# Shaping a nanobody against a HEPN AbiU2-like protein

The target is a HEPN AbiU2-like domain-containing protein from Enterococcus faecalis, or possibly one domain of it: MNNVEKQKALRIKKNLDFLWECTREMNAYFQIIQNIIKNKSLNTDLIAISPTFYQYTYNALILATFSEVSRIYDRKSNTNFFKFLENCKENRELLLKMNEENLKEVGGSFDFGITVSSEYIDENLDCIDQRLWEFEITFKHLKTQRDRIYAHNESKSFDTIKTIIEKNSNILSDMRALITFTTETLEWLYNVIAQKHCSRLPINIDDLDNTLIVLKSVFTSR

The starting nanobody is: QLQLVETGGGLVKPGGSLRLSCVVSGFIFIPFVMAWVRQAPGKELEWVSSIDPIRETTYYEDSVKGRFTISTDNAKNTLYLQMSSLKPEDTAVYYCARAYTRNSPYDYWGQGTQVTVSS

Folding the sequences together gives this model.
């Protein structure tokens, strides 16, 4: 690669790393939301010991998730998913060169790369571009619906969170789909152009379960 | 080269079951929608079922809801159609197909597998 191509490749990798950090935070926040929802159903009595804590934690994580989604999907952001993917599309031949160099670097030690053709890159970028247009619509819709999934207004109980979730399951499903699309697109790019092992979540992200297991054993041993 | 190969068709009596498989050759990135489409003798192509792995959502044509189940095994790059309570009107060639979105045209097709439901 010449010096111009090397600078473009470094910019692509830097922007990929930035979007990935936002995506990791988004995955972590949403996973904890899902864990709270799960335990509202499975461990209702244990969650009900501290209902205000879980209500405010749920609401804060909703806000945090939307903050990260907006950093990625708002076209006004300096580094957003649309600008990044457009730059990838404009530099398809460079992506192939980056893949060839990535495979040479990982070739006998750690095989996190994949061998690709220009047709493979083109087909996946074209699919990603069409799906990106779909998820921009989803993002705009989620933005207008954000307030419907808060546990606020006239109710302070954890039972109100359950009711909100049941009435708005399509909004949470759409948010999960947007997070999945973003995560898997960036993981695919890492597999093609970068020597990096991706971890979506902290190892101990579900450690609320450990706390609830201990609480359950204390209550049931009475 | 990306290829789609269907297997699992055959002759079955009404009320019977079959499992169709579609093996995808080549590396697939999972944003694609996968579908089953069928063509009965002398009839037009009819969409049967789709799966969107990103949205984790399955879609079914009304006449197959509750009888057919679409699924994937990403480790094997395989799409499945589990068919139960089969009827003579399910007799068709079944194709697997790929699209960019659920509303996009299919850009790759398998060669199809024959399903015949007869006494």
């Amino acid at each position: 690669m010449n010096n111009v191509e090397k600078q473009k490749a470094l910019r692509i990798k830097k922007n990929l790393d930035f979007l990935w950090e936002c995506t990791r935070e988004m995955n972590a926040y949403f996973q904890i939301i899902q864990n709270i929802i799960k335990n509202k159903s499975l461990n209702t009595d244990l969650i009900a010991i501290s209902p205000t804590f879980y209500q405010y934690t749920y609401n804060a994580l909703i806000l945090a998730t939307f903050s990260e989604v907006s950093r990625i999907y708002d076209r006004k952001s300096n580094t957003n998913f649309f600008k990044f993917l457009e730059n990838c599309k404009e530099n398809r031949e460079l992506l192939l060169k980056m893949n060839e160099e990535n495979l040479k670097e990982v070739g006998g030690s750690f095989d996190f790369g994949i061998t690709v053709s220009s047709e493979y890159i083109d087909e996946n970028l074209d699919c990603i571009d069409q799906r990106l247009w779909e998820f921009e619509i989803t993002f705009k819709h989620l933005k207008t619906q954000r307030d419907r999934i808060y546990a606020h207004n006239e109710s302070k109980s954890f039972d109100t969170i359950k009711t909100i979730i049941e009435k708005n399951s399509n909004i949470l499903s759409d948010m999960r789909a947007l997070i999945t699309f973003t995560t898997e697109t960036l993981e695919w790019l890492y597999n093609v152009i970068a020597q990096k092992h991706c971890s979506r979540l902290p190892i101990n992200i579900d450690d609320l379960d450990n706390t609830l297991i201990v609480l359950k054993s204390v209550f049931t041993s009475r | 080269q990306l290829q789609l190969v269907e297997t699992g068709g055959g002759l079955v009596k009404p009320g019977g079951s079959l499992r169709l498989s579609c093996v995808v050759s080549g590396f697939i990135f999972i944003p694609f929608v996968m579908a089953w489409v069928r063509q009965a003798p002398g009839k037009e192509l009819e969409w049967v079922s789709s799966i969107d792995p990103i949205r984790e959502t399955t879609y079914y044509e009304d006449s197959v809801k509750g009888r057919f189940t679409i699924s994937t095994d990403n480790a094997k790059n395989t799409l499945y159609l589990q068919m139960s309570s089969l009827k003579p009107e399910d007799t068709a060639v079944y194709y697997c197909a790929r699209a960019y979105t659920r509303n996009s045209p299919y850009d790759y097709w398998g060669q199809g597998t024959q399903v015949t439901v007869s006494s």

The site is helical, with a hydrophobic patch (C127, I128, F135, A177, F181, W188) among charged residues such as E123, R131, E134, D174 and E184. All structures are computed, and calculation rather than experiment decides whether a mutation strengthens, weakens or maintains binding.

Numbering is sequential along each chain and follows no antibody scheme. Every binder residue mentioned is numbered below 110, and every target residue above it. Each mutant is built on the current lead, initially the starting nanobody.

## F29V+I54W

Binder F29 in CDR1 rests on target E184 and W188, while I54 in CDR2 sits among R131, F135, A177 and F181. What happens if the first shrinks and the second grows?

The calculation strongly disfavors the mutant and yields no reliable pose. Tryptophan may crowd the pocket, and valine may fall short of W188.

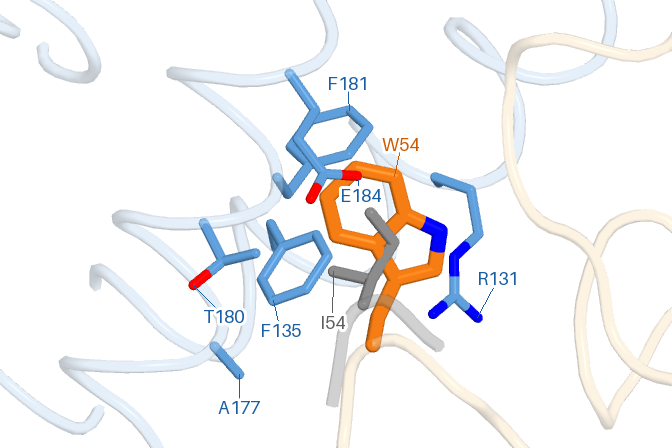
I54W near target F135, A177 and F181, with the old side chain gray, the new one orange and target residues blue. Dashes in these pictures mark polar contacts in a single prediction; the text counts only contacts that most of the models share.

## R98G+T101I

In CDR3, R98 forms a salt bridge with target E123, and T101 touches Q130. How does a less polar pair fare?

It is disfavored, with no dependable placement. Losing the salt bridge is a plausible cause, though either mutation could be responsible.

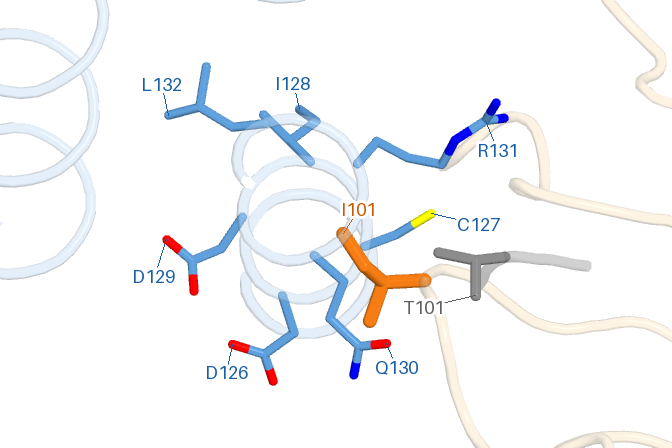
T101I laid onto the earlier design's pose, near target C127, Q130 and R131.

## I54L+Y100F

I54 lies against target F135 and F181, and Y100 in CDR3 covers D126, C127 and Q130. Does the site notice an isomer and a missing hydroxyl?

The pair is heavily disfavored, and its pose is uncertain. Leucine branches farther from the backbone and may fit the pocket poorly, although the hydroxyl could also matter.

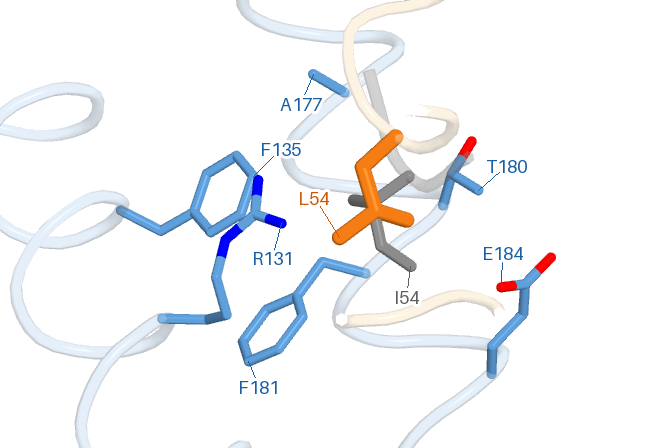
I54L among target R131, F135, A177 and F181.

## I30K+F32Y+T101H

In CDR1, I30 grazes target E184 and F32 rests on C127, while T101 meets Q130. What does extra polarity do here?

The calculation is essentially indifferent, so the current lead stays. K30 forms a salt bridge with E184, and Y32 keeps C127 while hydrogen bonding to the E123 backbone. H101 leaves Q130 and only brushes R131 and E134, so gains and losses may cancel.

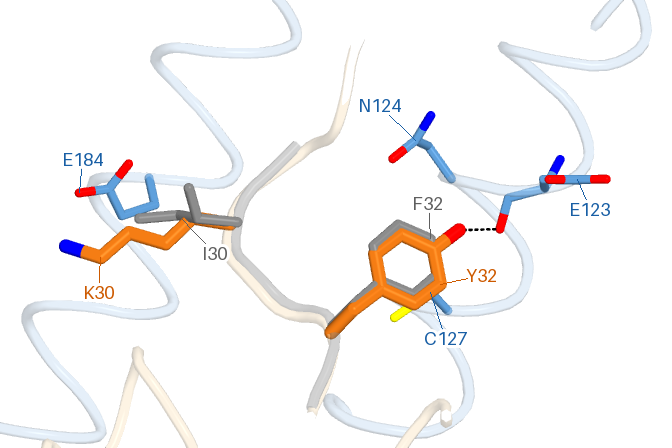
F32Y and I30K with target E123, N124, C127 and E184.

## I54H+Y100S

Suppose histidine takes the place of I54 beside target F135 and F181, and serine that of Y100 over D126, C127 and Q130. Which way does the prediction move?

This mutant is strongly disfavored and cannot be placed with confidence. Burying a polar ring is probably costly, and serine offers little packing surface.

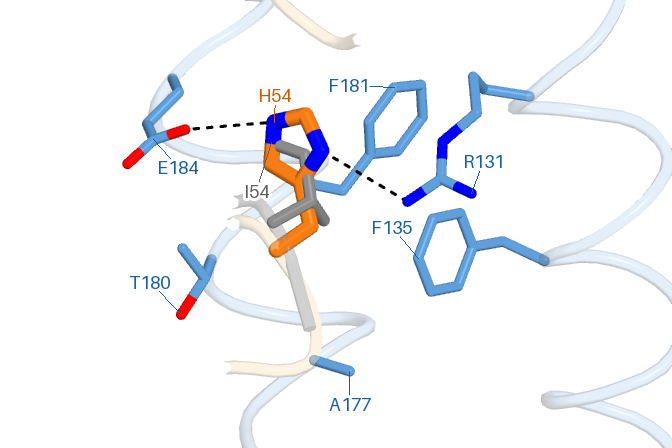
I54H beside target F135, A177 and F181.

## F29N+R55K+Y100M

Binder R55 in CDR2 pairs with target E134 and D174, hydrogen bonds to T138 and touches F135 and A177, despite the positive R131 nearby. F29 contacts W188, and Y100 contacts C127. Is keeping the charge at 55 enough when both rings go?

The calculation disfavors this by a wide margin, offering no trustworthy pose. Lysine probably cannot bridge as many partners as arginine, but the lost rings cloud the explanation.

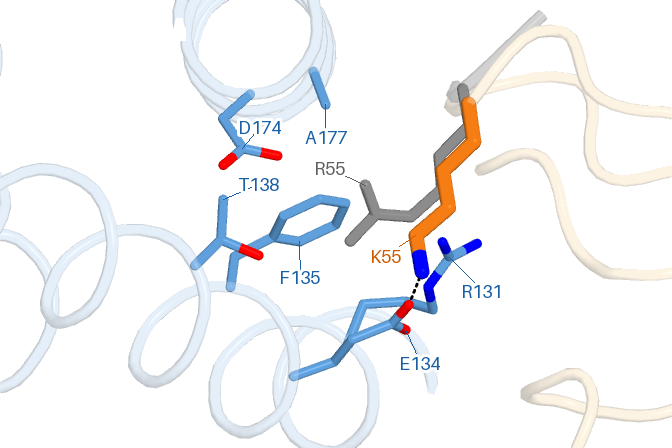
R55K with target E134, T138 and D174.

## R55N+Y100H

What if R55, the partner of target E134 and D174, becomes neutral, while Y100 over C127 becomes a smaller ring?

The result is sharply disfavored, and no convincing pose emerges. Asparagine cannot form either salt bridge, which may explain part of the drop.

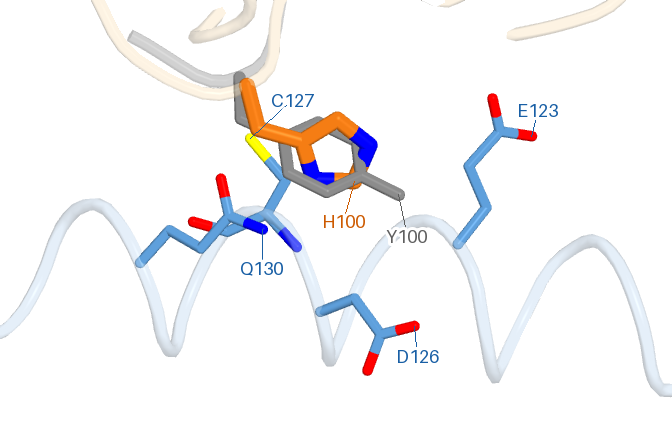
Y100H near target E123, D126, C127 and Q130.

## F29Q+T101E

F29 leans on target E184 and W188, and T101 on Q130. Do an amide and an acid suit these places?

Together they are strongly disfavored, leaving the pose unresolved. Glutamine gives up aromatic packing, and glutamate may be unwelcome on a surface already rich in acids.

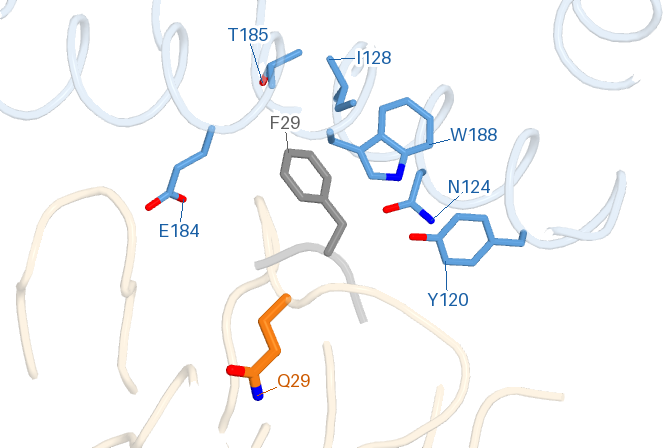
F29Q near target N124, E184 and W188.

## I28L+F32Y+D107N

F32 touches target C127, whereas I28 in CDR1 and D107 in CDR3 have no lasting contact. What comes of three conservative mutations?

The calculation favors them, and this mutant becomes the current lead. Y32 still rests on C127, L28 and N107 make no steady contact, and binder I30 now meets N124 and W188. CDR1 may settle differently, but the contacts do not reveal which mutation helps.

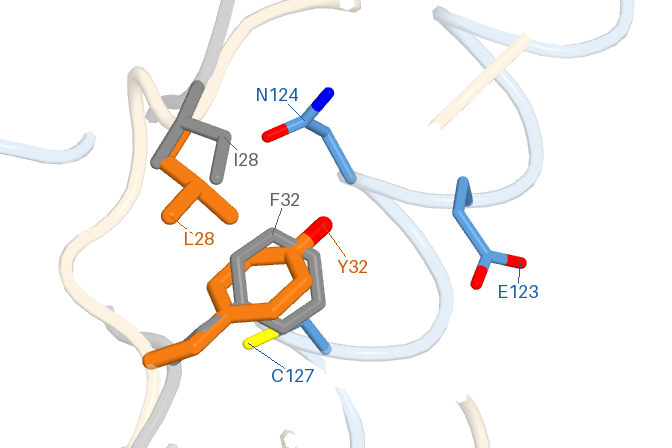
F32Y and I28L with target E123, N124 and C127.

## P31I+Y100D

In the current lead, P31 only skims target R131 and E184, while Y100 hydrogen bonds to E123 and covers D126, C127 and Q130. How do isoleucine and aspartate balance out?

The mutant is favored and takes over as the current lead. I31 nestles against C127, I128 and F181, its backbone bonding to R131, while D100 has no stable partner. The pose shifts: binder L28 replaces F29 on W188, I30 moves from N124 and I128 to E184, and R102 pairs with D126. The new hydrophobic packing at 31 probably outweighs the lost tyrosine.

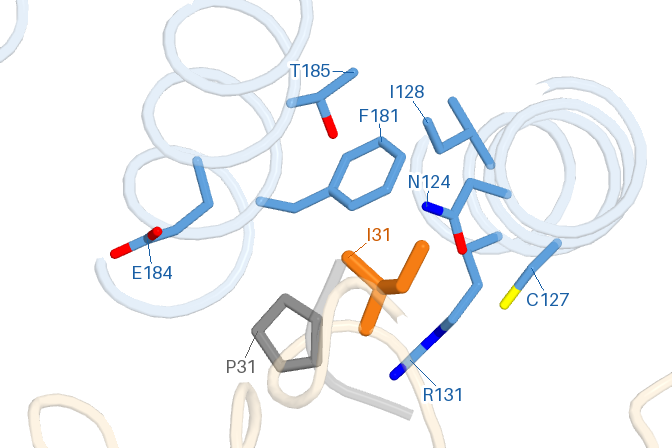
P31I among target C127, I128, R131 and F181.

## F27I+D100Y

F27 in CDR1 now only brushes target Y120 and N124, and D100 holds nothing steadily. What follows from removing one ring and restoring another?

The calculation favors the exchange, making this the current lead. Y100 regains its hydrogen bond to E123 and its packing on D126, C127 and Q130. I27 stays peripheral, and the L28 backbone bonds to N124, though binder R102 and Y108 release D126 and E123, respectively. Tyrosine seems the likelier contributor, but it is not tested alone.

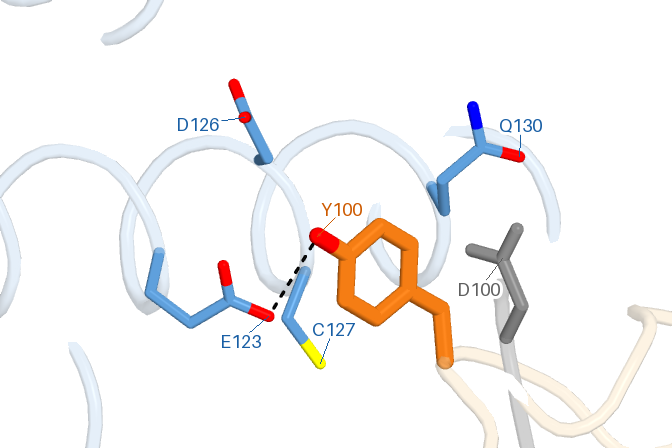
D100Y with target E123, D126, C127 and Q130, the old binder laid onto the new pose.

## I27F+I31M+T57S

I27 grazes target Y120, E123 and N124, I31 sits on C127, I128 and F181, and T57 in CDR2 has no regular partner. Does more reach in CDR1, with a trim at 57, make a difference?

Predicted binding is about unchanged, and the current lead is kept. M31 retains the isoleucine's contacts and adds packing on R131 and E184, while F27 and S57 contribute little or no contact. Position 31 appears to accept either hydrophobic chain.

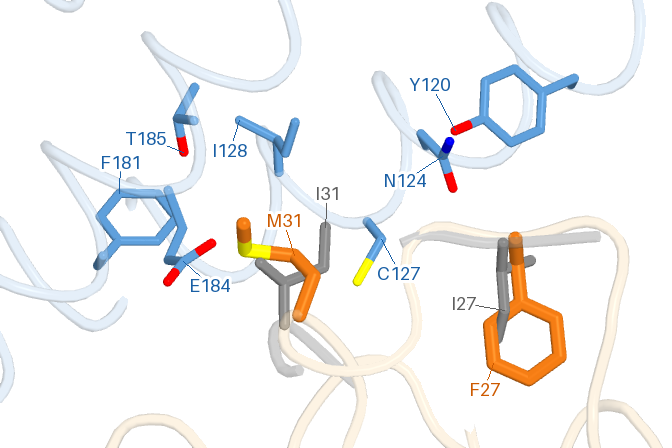
I31M and I27F with target Y120, C127, I128 and F181.

## G26F+I54V+R98E

G26 in CDR1 lightly touches target Y120, I54 contacts F135, A177, T180 and F181, and R98 pairs with E123. What is the sum of a new ring, a shorter branch and a reversed charge?

The combination is strongly disfavored. F26 reaches target I114, but V54 loses T180 and E98 faces the equally negative E123. Repulsion and a less well filled pocket are both plausible causes.

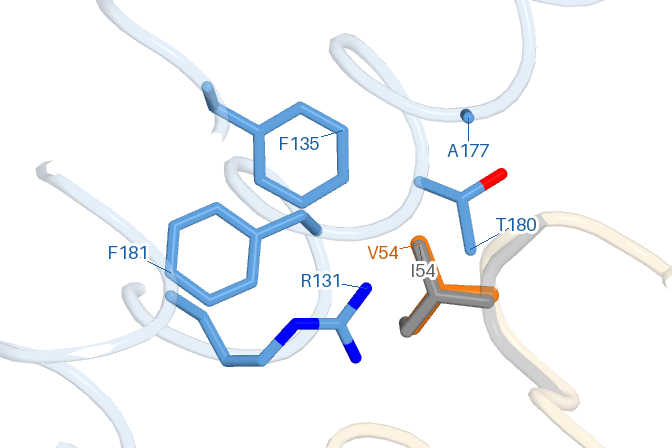
I54V among target F135, A177, T180 and F181.

## Y32M+R98N

Y32 now hydrogen bonds to target N124 and the E123 backbone while resting on C127, and R98 pairs with E123. Can methionine and asparagine stand in?

The calculation heavily disfavors them. M32 keeps only C127, and N98 loses the salt bridge. Binder Y100 also lets go of E123 and D126, and T101 of Q130, although the G26 backbone gains a bond to N124. The contacts around E123 seem to support one another.

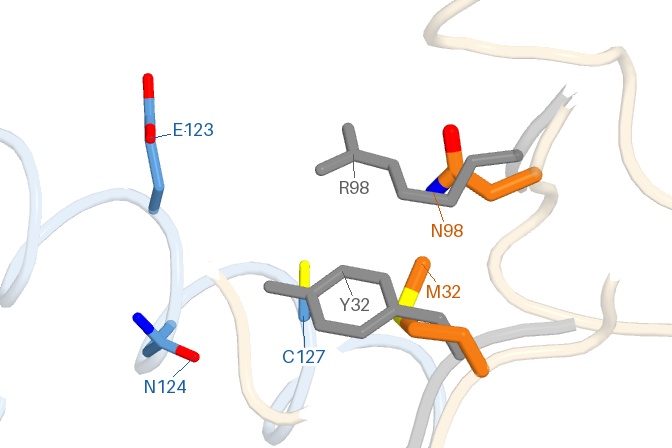
Y32M and R98N with target E123, N124 and C127.

## G26S+D52G

G26 skims target Y120, while D52 in CDR2 pairs with R131 but lies near the negative E134. Is that acid a help or a burden?

The mutant is disfavored by a large margin. It adopts a different pose, with S26 bonding to E184 and G52 making no lasting contact. The salt bridge may help orient the nanobody, though exchanging glycines could also reshape either loop.

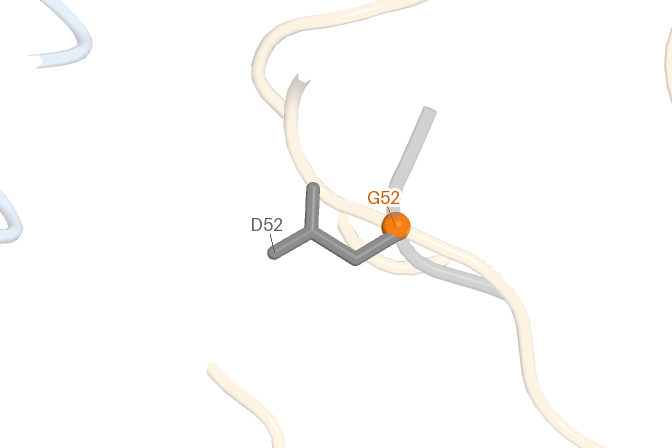
D52G, with the old binder laid onto the new pose.

## What this target wants

The best design carries F27I+I28L+P31I+F32Y+D107N. The calculation strongly favors it over the start and models its interface with confidence.

Its sequence is: QLQLVETGGGLVKPGGSLRLSCVVSGILFIIYVMAWVRQAPGKELEWVSSIDPIRETTYYEDSVKGRFTISTDNAKNTLYLQMSSLKPEDTAVYYCARAYTRNSPYNYWGQGTQVTVSS

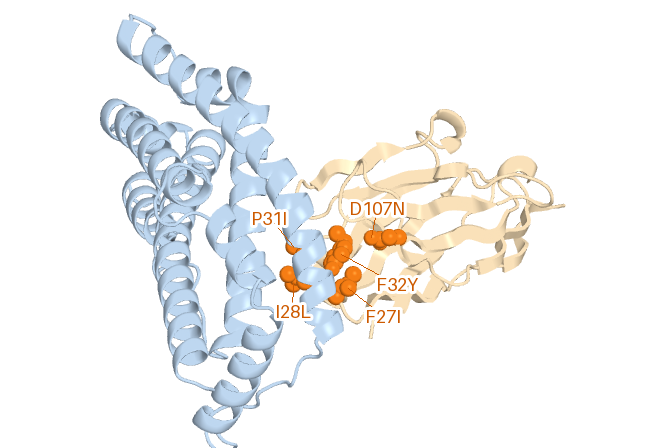
The whole final complex, with the target pale blue, the binder pale orange and side chains that differ from the start as orange spheres.

Because mutations always come in groups, individual roles are inferences. The predictions favor a hydrophobic center on the binder: isoleucine at 54 against target F135, A177 and F181, and isoleucine or methionine at 31 against C127, I128 and F181. Nearby, L28 covers W188.

Around that center, they favor tyrosines at 32 and 100, which combine packing on C127 with hydrogen bonds to E123. They also favor keeping charges matched: binder D52 with target R131, R55 with E134 and D174, and R98 with E123. Binder E56 pairs with R176 but is never varied, while positions 27 and 57 look tolerant.

The predictions argue against reshaping I54, replacing F29 with a small or polar residue, or disturbing the salt bridges at 52, 55 and 98. An extra contact at the rim does not appear to repay such losses.